Side-chain replacements in an antibody Fv designed against NapD

The target was the bacterial chaperone NapD: MNISGVVVHTLPENAAALQEQIAALAGVEVHATQDDGRMVITIEDTPEIGPAETLMQVQNLPGVLSAAMIYNYCDE

Starting Fv, numbered sequentially along each chain: VH: EVKLDETGGGLVQPGRPMKLSCVASGFTLSEYIMNWVRQSPEKGLEWVAQIFRVDGESETYYSDSVKGRFTISRDDSKSSVYLQMNNLRVEDMGIYYCTGGKGDFVYWGQGTSVTVSS VL: DVVMTQTPLSLPVSLGDQASISCRSSQSFSSRLSKYTLRWYLQKPGQSPKVLIYKVSKLESGVPDRFSGSGSGTDFTLKISRVEAEDLGVYFCSQHLLFTGTFGGGTKLEIK

Modelled complex:
């Protein structure tokens, strides 16, 4: 099972709405935001999909400028 | 063996700048998340600044107490991390550690002492 | 902001005693994420902090098995089954994920 630390860049004016959309994705938690529209999230694998597929869903949300995996931890 | 070696500390008057350096060996600097953490008797351990790479670009983050005054930077060719501290205040004094890992504070330098006194 | 609260601030012991140090986080992470982020450090006099325990309960290489860690959610504990002189110093807990998180205020383990 994997958990990944991900940095998401958004425009500041979009950040609150995107934070809600991102947090609604299965296996995703939002941990911190910055006033300039940066966010730190974690993505865990689920029984249905892996972290790479979830990362692509985040990357494809309208208003997300970029999302990149910075840290990955594989447990078990 | 991973090693972090901080230099650049000393005595400085309030309002003056100071630059700290941290030379890393035993790992590839660009693969790690690097931090400055400072320690004082009054505040204990306090995270100051962080730098890591995303897609060839550096991402930098600062605590609110230093934002706008301090700049963290890196030079991968010298395997070094820097902390430029401008407009130093008495509350900035303490021991400054270069520390990092892959999302944690596993490796620590010996620290360099910063004394801010008039 | 996450605040890490350690108790006690000072823990006087005799050598051979059992010691227990508590750390409480102001915010709860998932149990898996707590595992990745919660660490304990020991700082001996004149030295920098060194990691003792990572993932709540895993001992760093070279750390004796008289140390143990436990906890979940917001409450975490470090225990020493039989304190030795080399164990004296200041213990810090920490919970960090990138730029989010902080250190506890420290617990000084010292001789009565």
């Amino acid at each position: 099972m994997n958990i990944s630390g991900v940095v998401v860049h958004t425009l500041p004016e979009n950040a609150a709405a995107l934070q809600e959309q991102i947090a609604a994705l299965a296996g995703v938690e939002v941990h911190a935001t910055q006033d300039d529209g940066r966010m730190v999230i974690t993505i865990e694998d689920t029984p249905e999909i892996g972290p790479a597929e979830t990362l692509m869903q985040v990357q494809n949300l309208p208003g997300v400028l970029s999302a990149a995996m910075i840290y990955n931890y594989c447990d078990e | 063996e991973v090693k972090l070696d901080e230099t650049g500390g000393g005595l400085v008057q309030p309002g003056r700048p100071m630059k700290l350096s941290c030379v890393a060996s035993g790992f590839t600097l660009s693969e790690y998340i690097m931090n400055w953490v400072r320690q004082s008797p009054e505040k204990g351990l306090e995270w100051v600044a962080q730098i890591f790479r995303v897609d060839g670009e550096s991402e930098t983050y600062y605590s609110d107490s230093v934002k706008g005054r301090f700049t963290i930077s890196r030079d991968d060719s010298k395997s070094s991390v820097y902390l430029q501290m401008n407009n130093l205040r008495v509350e900035d004094m303490g021991i400054y550690y270069c520390t990092g890992g892959k999302g944690d504070f596993v490796y620590w330098g010996q620290g360099t002492s910063v004394t801010v006194s008039s | 902001d996450v605040v890490m609260t350690q108790t006690p601030l000072s823990l006087p012991v005799s050598l051979g005693d059992q010691a227990s140090i508590s750390c409480r986080s102001s915010q709860s992470f998932s149990s898996r994420l707590s595992k990745y982020t919660l660490r304990w450090y020991l700082q001996k006099p004149g030295q920098s902090p060194k990691v003792l325990i990572y993932k709540v309960s895993k001992l760093e290489s070279g750390v004796p098995d008289r140390f143990s860690g436990s906890g979940s959610g917001t409450d975490f504990t470090l225990k020493i089954s039989r304190v030795e002189a080399e164990d004296l110093g200041v213990y810090f807990c920490s919970q960090h994920l990138l730029f989010t998180g902080t250190f506890g205020g420290g617990t000084k383990l010292e001789i009565k």

All structures and binding outcomes here were computed predictions, not measurements.

1. Heavy-chain Ile33Phe + light-chain Gly101Ile left computed binding about level with the start. Phe33 kept the isoleucine's contact with target Ile70 and also reached Tyr71, while light-chain position 101 made no lasting contact either way. Hydrogen bonds appeared elsewhere, but light-chain Leu97 lost target His31. The starting sequence remained the working design.

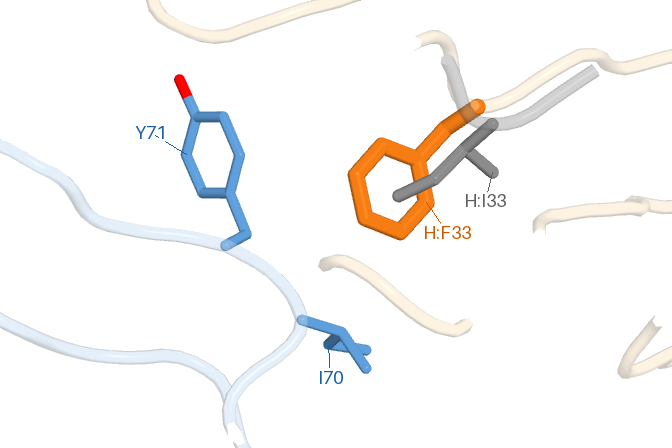
Heavy-chain Ile33Phe beside target Ile70 and Tyr71, with the old side chain gray, the new one orange and target residues blue. Throughout, dashed lines are the polar contacts of just the one model drawn; the discussion ignores those that don't recur across predictions.

2. Light-chain Tyr36Leu + Thr37Leu + Thr100Leu made the modelled interaction stronger. Leu36 kept target Ile3 and Tyr73 and traded Asp75 for Met1. Both threonines had been nearly idle at the interface, whereas Leu37 lay against target Tyr73 and Leu100 against His31, Ala32 and Val40. Covering more nonpolar surface probably helped, though no single leucine could be credited. This variant became the working design.

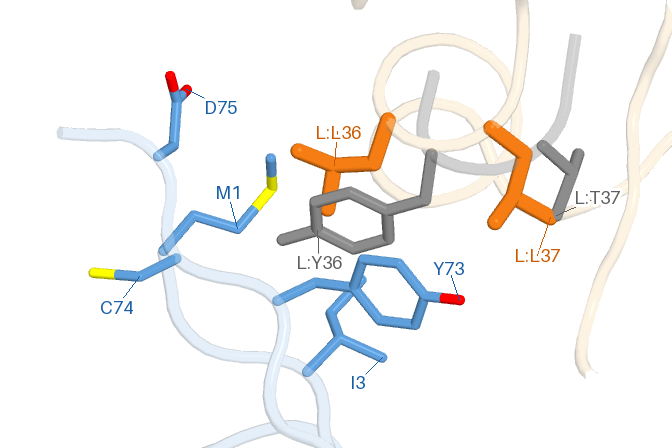
Light-chain Tyr36Leu and Thr37Leu with target Met1, Ile3, Tyr73 and Asp75.

3. With light-chain Leu97Met + Leu100Arg, predicted affinity was lower. Met97 kept target His31 and Thr42 and added Tyr71, and Arg100 hydrogen-bonded to the side chain and backbone of target His31. However, both positions let go of target Val40, suggesting that the new polar bonds did not repay the lost hydrophobic contact.

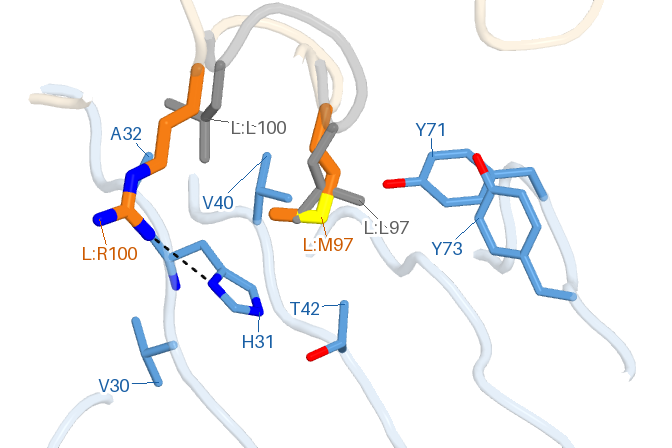
Light-chain Leu97Met and Leu100Arg among target His31, Ala32, Val40, Thr42 and Tyr71.

4. Light-chain Arg32Lys + Leu36Met had an essentially neutral predicted effect and was not kept. Lys32 still touched target Met1 and Ile3 and formed a salt bridge with Glu44, though no longer with Asp45. Met36 held target Ile3 and exchanged Met1 and Tyr73 for Asp75. Preserving a positive charge and a flexible hydrophobe may explain the tolerance.

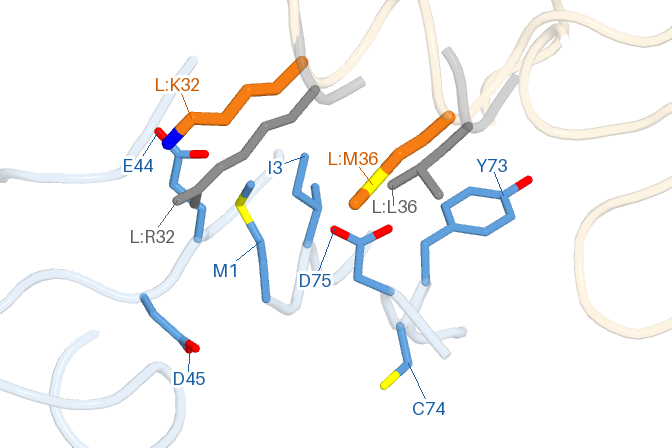
Light-chain Arg32Lys and Leu36Met near target Met1, Ile3, Glu44, Asp45, Tyr73 and Asp75.

5. Computed binding went down with light-chain Leu33Tyr + Leu36Ile + Leu97Ser. Tyr33 gained target His31 but left Ile3, and Ile36 retained only target Tyr73. The small, polar Ser97 kept none of the leucine's contacts with target His31, Val40 and Thr42. Packing thinned in several places, so the cost may have been shared.

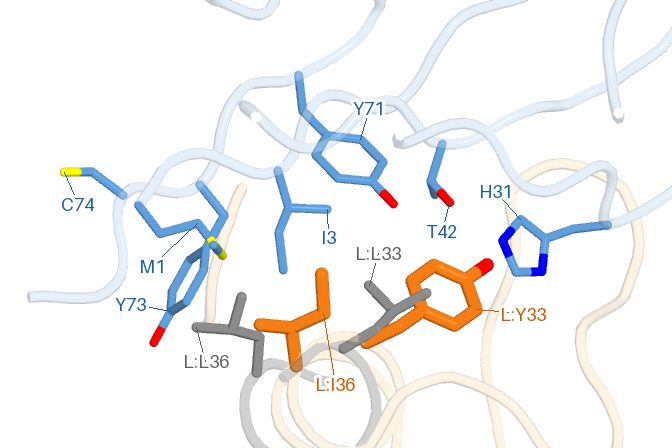
Light-chain Leu33Tyr and Leu36Ile with target Met1, Ile3, His31, Thr42 and Tyr73.

6. Light-chain Ser30Asp + Leu36Tyr weakened the modelled interaction. The restored Tyr36 kept the leucine's partners and even added a hydrogen bond to target Asp75. Asp30, however, gave up the serine's hydrogen bond to target Glu44 and put a negative charge near target Glu29. Repulsion was a plausible cause, although the tyrosine could also have contributed.

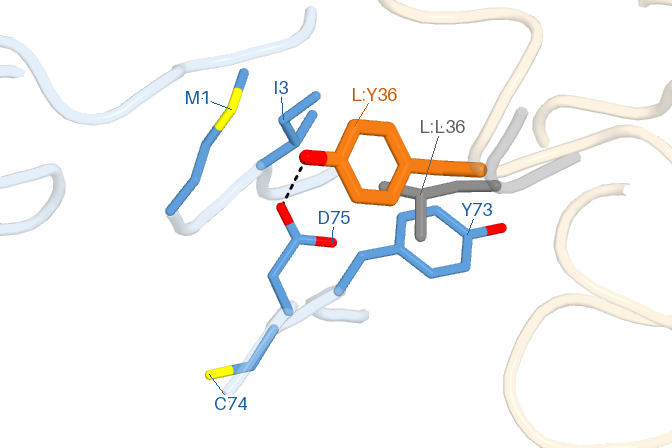
Light-chain Leu36Tyr beside target Met1, Ile3, Tyr73 and Asp75.

7. For light-chain Leu36Gly + Leu97His, the predicted effect was negative. Lacking a side chain, Gly36 lost target Met1 and Ile3 and only grazed Tyr73. His97 lost target Val40 and Thr42 and hardly reached His31. New contacts from light-chain Phe29 and Ser30 to target Glu29 apparently could not make up for the missing leucines.

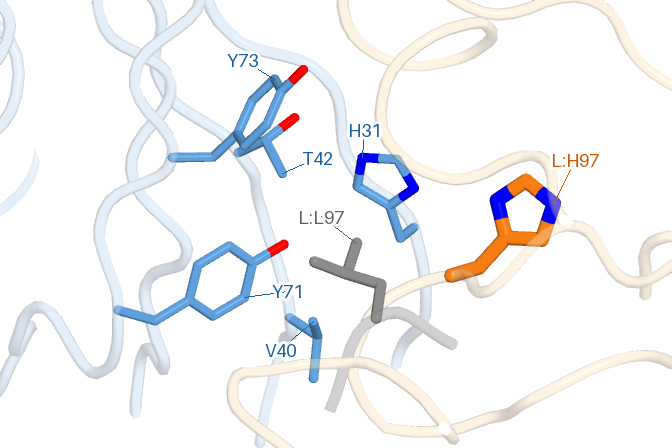
Light-chain Leu97His with target His31, Val40 and Thr42.

8. Heavy-chain Glu59Leu + light-chain Arg32Phe lowered predicted affinity. Glu59 had formed a hydrogen bond with target His9 and a salt bridge with Arg38; leucine merely rested against that arginine, which lost heavy-chain Thr60 and Tyr61 and paired with heavy-chain Glu57. Phe32 kept target Met1 and Ile3 and added Asp75, but could not replace the salt bridges to Glu44 and Asp45. Lost charge pairing was the likely cost.

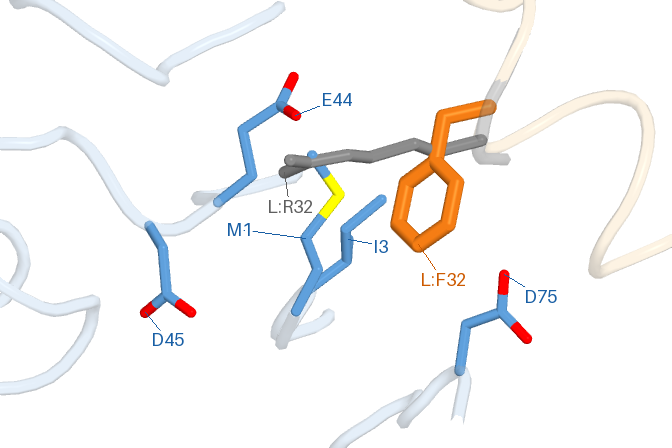
Light-chain Arg32Phe near target Met1, Ile3, Glu44, Asp45 and Asp75.

9. The modelled interaction got weaker with heavy-chain Glu59Ser + light-chain Arg32Tyr + light-chain Leu98Ile. Ser59 scarcely reached target Arg38, and Tyr32 hydrogen-bonded to the backbone of target Met1, but both positions again lost their salt bridges. Ile98, branched closer to the backbone than leucine, kept target Tyr71 while losing Val40 and Ile70. Any of these losses could have mattered.

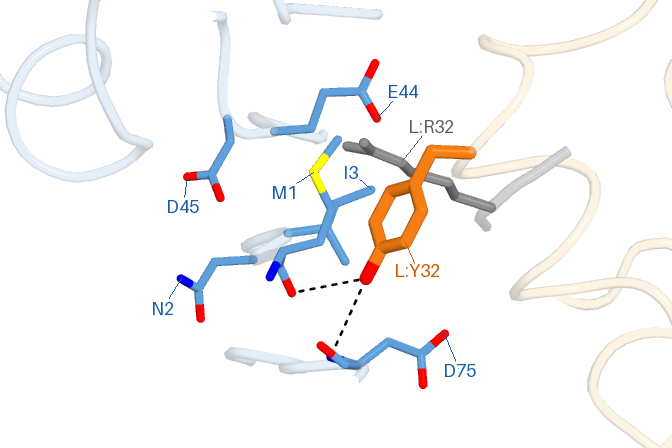
Light-chain Arg32Tyr with target Met1, Ile3, Glu44, Asp45 and Asp75.

10. Heavy-chain Ile33Phe + light-chain Leu36Gln + light-chain Leu37Pro sent computed binding sharply down. The complex could not be modelled reliably, so no new contacts could be read. Phe33 had been tolerated in variant 1, which pointed toward the light chain: glutamine put a polar group where leucine had met target Met1, Ile3 and Tyr73, and proline may have distorted the loop.

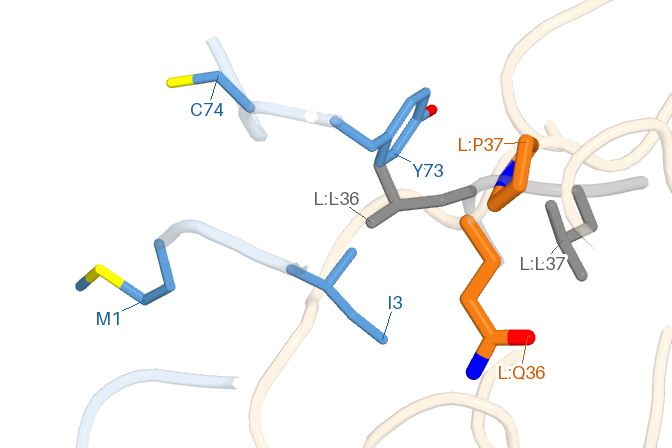
Light-chain Leu36Gln and Leu37Pro with target Met1, Ile3, Tyr73 and Cys74.

11. Predicted affinity was higher with heavy-chain Gly56Asp + light-chain Phe29Tyr. Asp56 leaned on target Ile70, where glycine had made no stable contact, and Tyr29 sat against target His31 just as phenylalanine had. The added contact may have helped, but the two replacements were not separated. Both entered the working design.

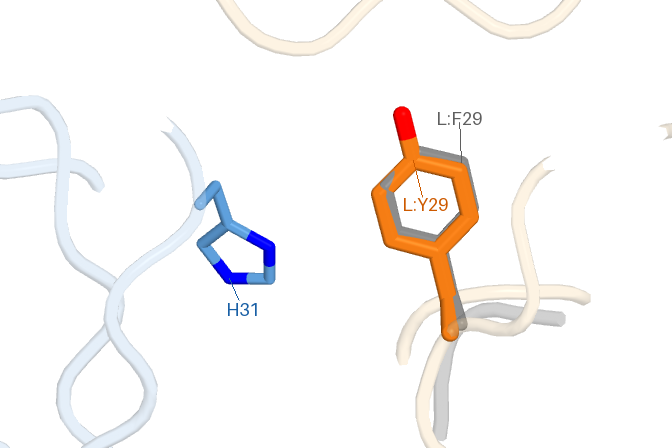
Light-chain Phe29Tyr beside target His31.

12. Heavy-chain Arg53Met + light-chain Leu100Gln had a negative predicted effect. Arg53 had hydrogen-bonded to the backbone of target Ile70, and methionine found no partner. Gln100 kept target Ala32 but lost His31 and Val40. As in variant 3, this was consistent with light-chain position 100 preferring a nonpolar side chain.

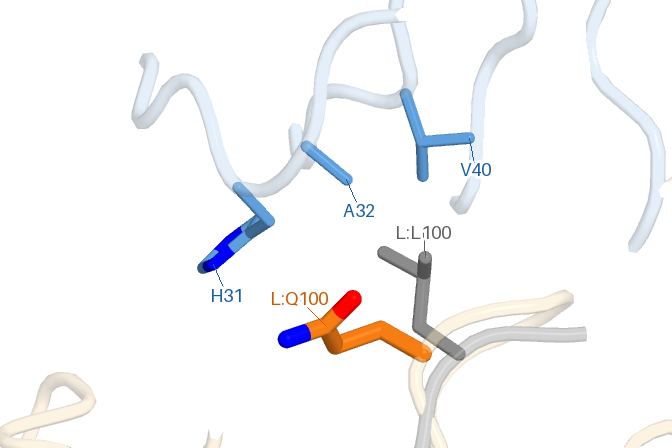
Light-chain Leu100Gln with target His31, Ala32 and Val40.

13. With light-chain Tyr29Asn + Phe99Leu, the modelled interaction became much weaker. Asn29 lost target His31 and only brushed Glu29, while Leu99 kept target Val40 but lost Gln34. Light-chain Leu97 and Leu100 also came away from target Val40, so one or both rings may have helped to seat the neighbouring leucines.

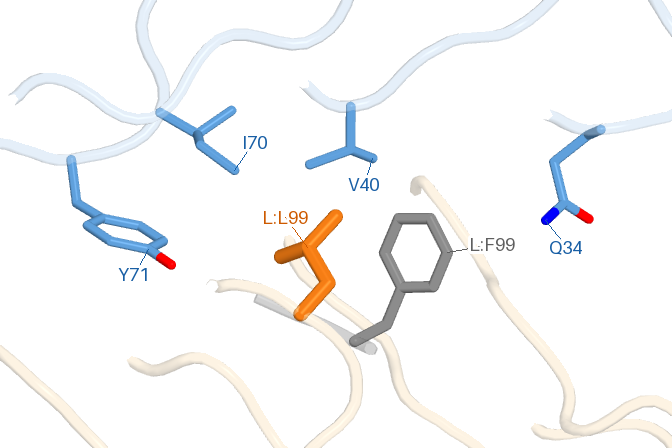
Light-chain Phe99Leu near target Gln34, Val40, Ile70 and Tyr71.

14. Heavy-chain Lys102Arg + light-chain Leu33Arg gave far lower predicted affinity. Arg102 largely lost the lysine's contact with target Tyr71. Arg33 made salt bridges to target Glu29 and Glu44 and hydrogen bonds to Thr42 and the Gly27 backbone, but light-chain Ser30 and Arg32 lost target Glu44 and Ile3, respectively. The contacts alone did not explain so large a drop; partly burying a charge in the leucine's place may have been costly.

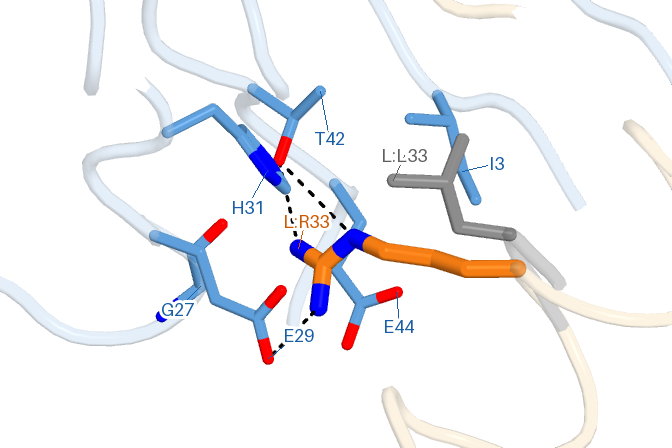
Light-chain Leu33Arg among target Ile3, Gly27, Glu29, Thr42 and Glu44.

15. Computed binding went up with heavy-chain Val106Asp + light-chain His96Tyr. Position 106 had no consistent target contact before or after, Tyr96 only skimmed target Tyr73, and light-chain Ser30 lost its hydrogen bond to target Glu44. These contacts did not account for the gain, which might have come from altered loop shape. The pair was carried into the working design.

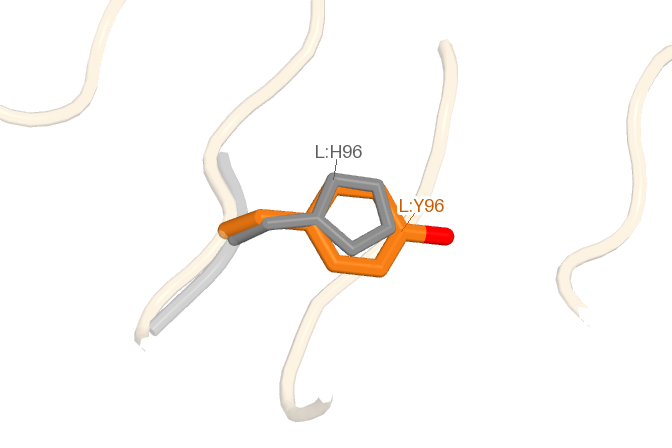
Light-chain His96Tyr, with no target residue near enough to be drawn.

16. Heavy-chain Ile33Phe + light-chain Ser31Lys + light-chain Gly101Ile left predicted affinity about unchanged. Phe33 firmed up a marginal contact with target Ile70, while neither light-chain position engaged the target. Light-chain Ser30 regained target Glu44 and light-chain Leu98 picked up target Gly5 and Val40, without evident benefit. The working design stayed as it was.

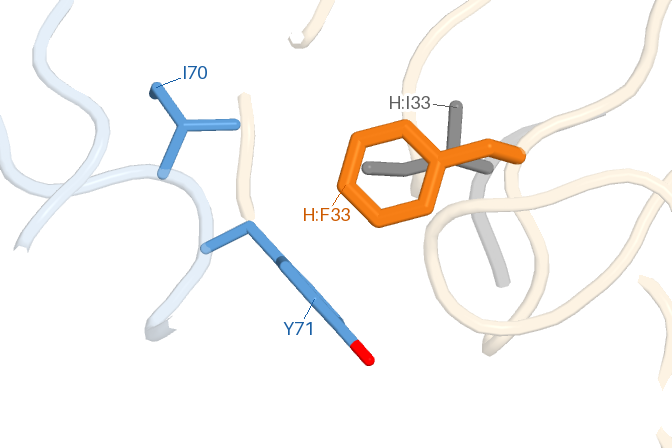
Heavy-chain Ile33Phe with target Ile70 and Tyr71.

17. The predicted effect of heavy-chain Asp56Asn + light-chain Tyr29Leu + light-chain Leu98Gly was strongly negative. Asn56 kept target Ile70 and added a hydrogen bond to the Met69 backbone, making it the least likely cause. Leu29 lost target His31, and Gly98 lost both target Ile70 and its backbone hydrogen bond to target Tyr73. Light-chain Leu97 slipped off target Val40 and Thr42, as it had in variant 13, which also removed the ring at position 29.

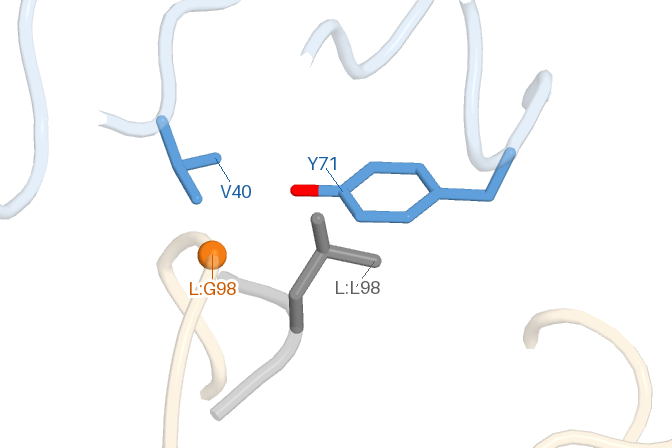
Light-chain Leu98Gly near target Val40 and Tyr71, with the old binder laid onto the new pose.

18. With heavy-chain Ile33Phe + light-chain Val56Ala + light-chain Gly101Ile, computed binding held roughly steady. Phe33 again met target Ile70 more fully than isoleucine had, and the two light-chain positions made no regular target contact. Small gains elsewhere, including a hydrogen bond from light-chain Lys58 to the backbone of target Asp75, brought no clear advantage, and the variant was not adopted.

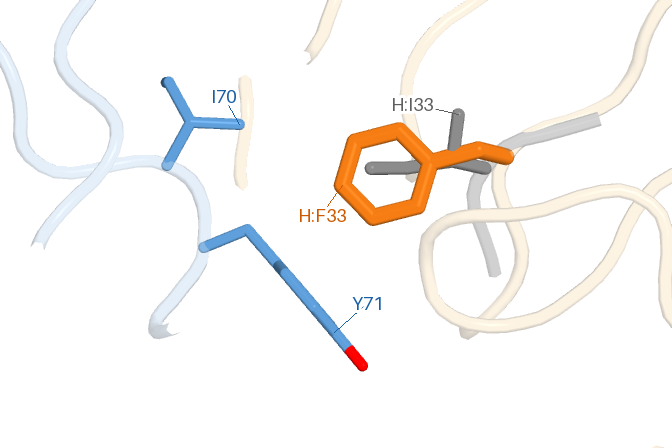
Heavy-chain Ile33Phe next to target Ile70 and Tyr71.

The best design overall was variant 15, with far higher predicted affinity than the start and a confidently modelled interface. It carried heavy-chain Gly56Asp + Val106Asp and light-chain Phe29Tyr + Tyr36Leu + Thr37Leu + His96Tyr + Thr100Leu.

Final sequence: VH: EVKLDETGGGLVQPGRPMKLSCVASGFTLSEYIMNWVRQSPEKGLEWVAQIFRVDDESETYYSDSVKGRFTISRDDSKSSVYLQMNNLRVEDMGIYYCTGGKGDFDYWGQGTSVTVSS VL: DVVMTQTPLSLPVSLGDQASISCRSSQSYSSRLSKLLLRWYLQKPGQSPKVLIYKVSKLESGVPDRFSGSGSGTDFTLKISRVEAEDLGVYFCSQYLLFLGTFGGGTKLEIK

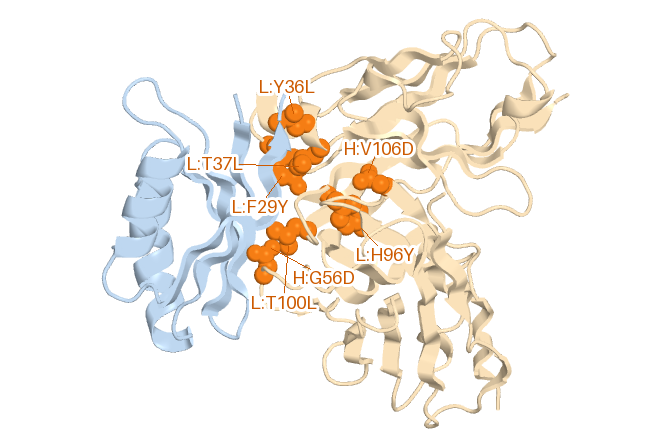
The whole final complex, with the target pale blue, the binder pale orange and side chains that differ from the start as orange spheres.

Against NapD, the predictions favored a largely hydrophobic light-chain surface. Leucines at 33, 36 and 37 covered target Ile3, Thr42 and Tyr73, while Leu97, Leu98, Phe99 and Leu100 covered the target strands around His31, Gln34, Val40 and Ile70. An aromatic ring at light-chain 29, against target His31, also appeared valuable. Heavy-chain Phe52 and Asp56 added packing at target Ile70, and heavy-chain Arg53 bonded to its backbone.

Around that surface, the predictions favored matched charges: a positive residue at light-chain 32 facing target Glu44 and Asp45, and heavy-chain Glu59 facing target His9 and Arg38. They disfavored variants that removed those charges, placed an acid near target Glu29, dropped the rings at light-chain 29 and 99, or swapped interface leucines for tiny, polar or charged residues or proline. Extra bulk at heavy-chain 33 brought no evident gain. Because every variant combined replacements, each single-position preference remained an inference.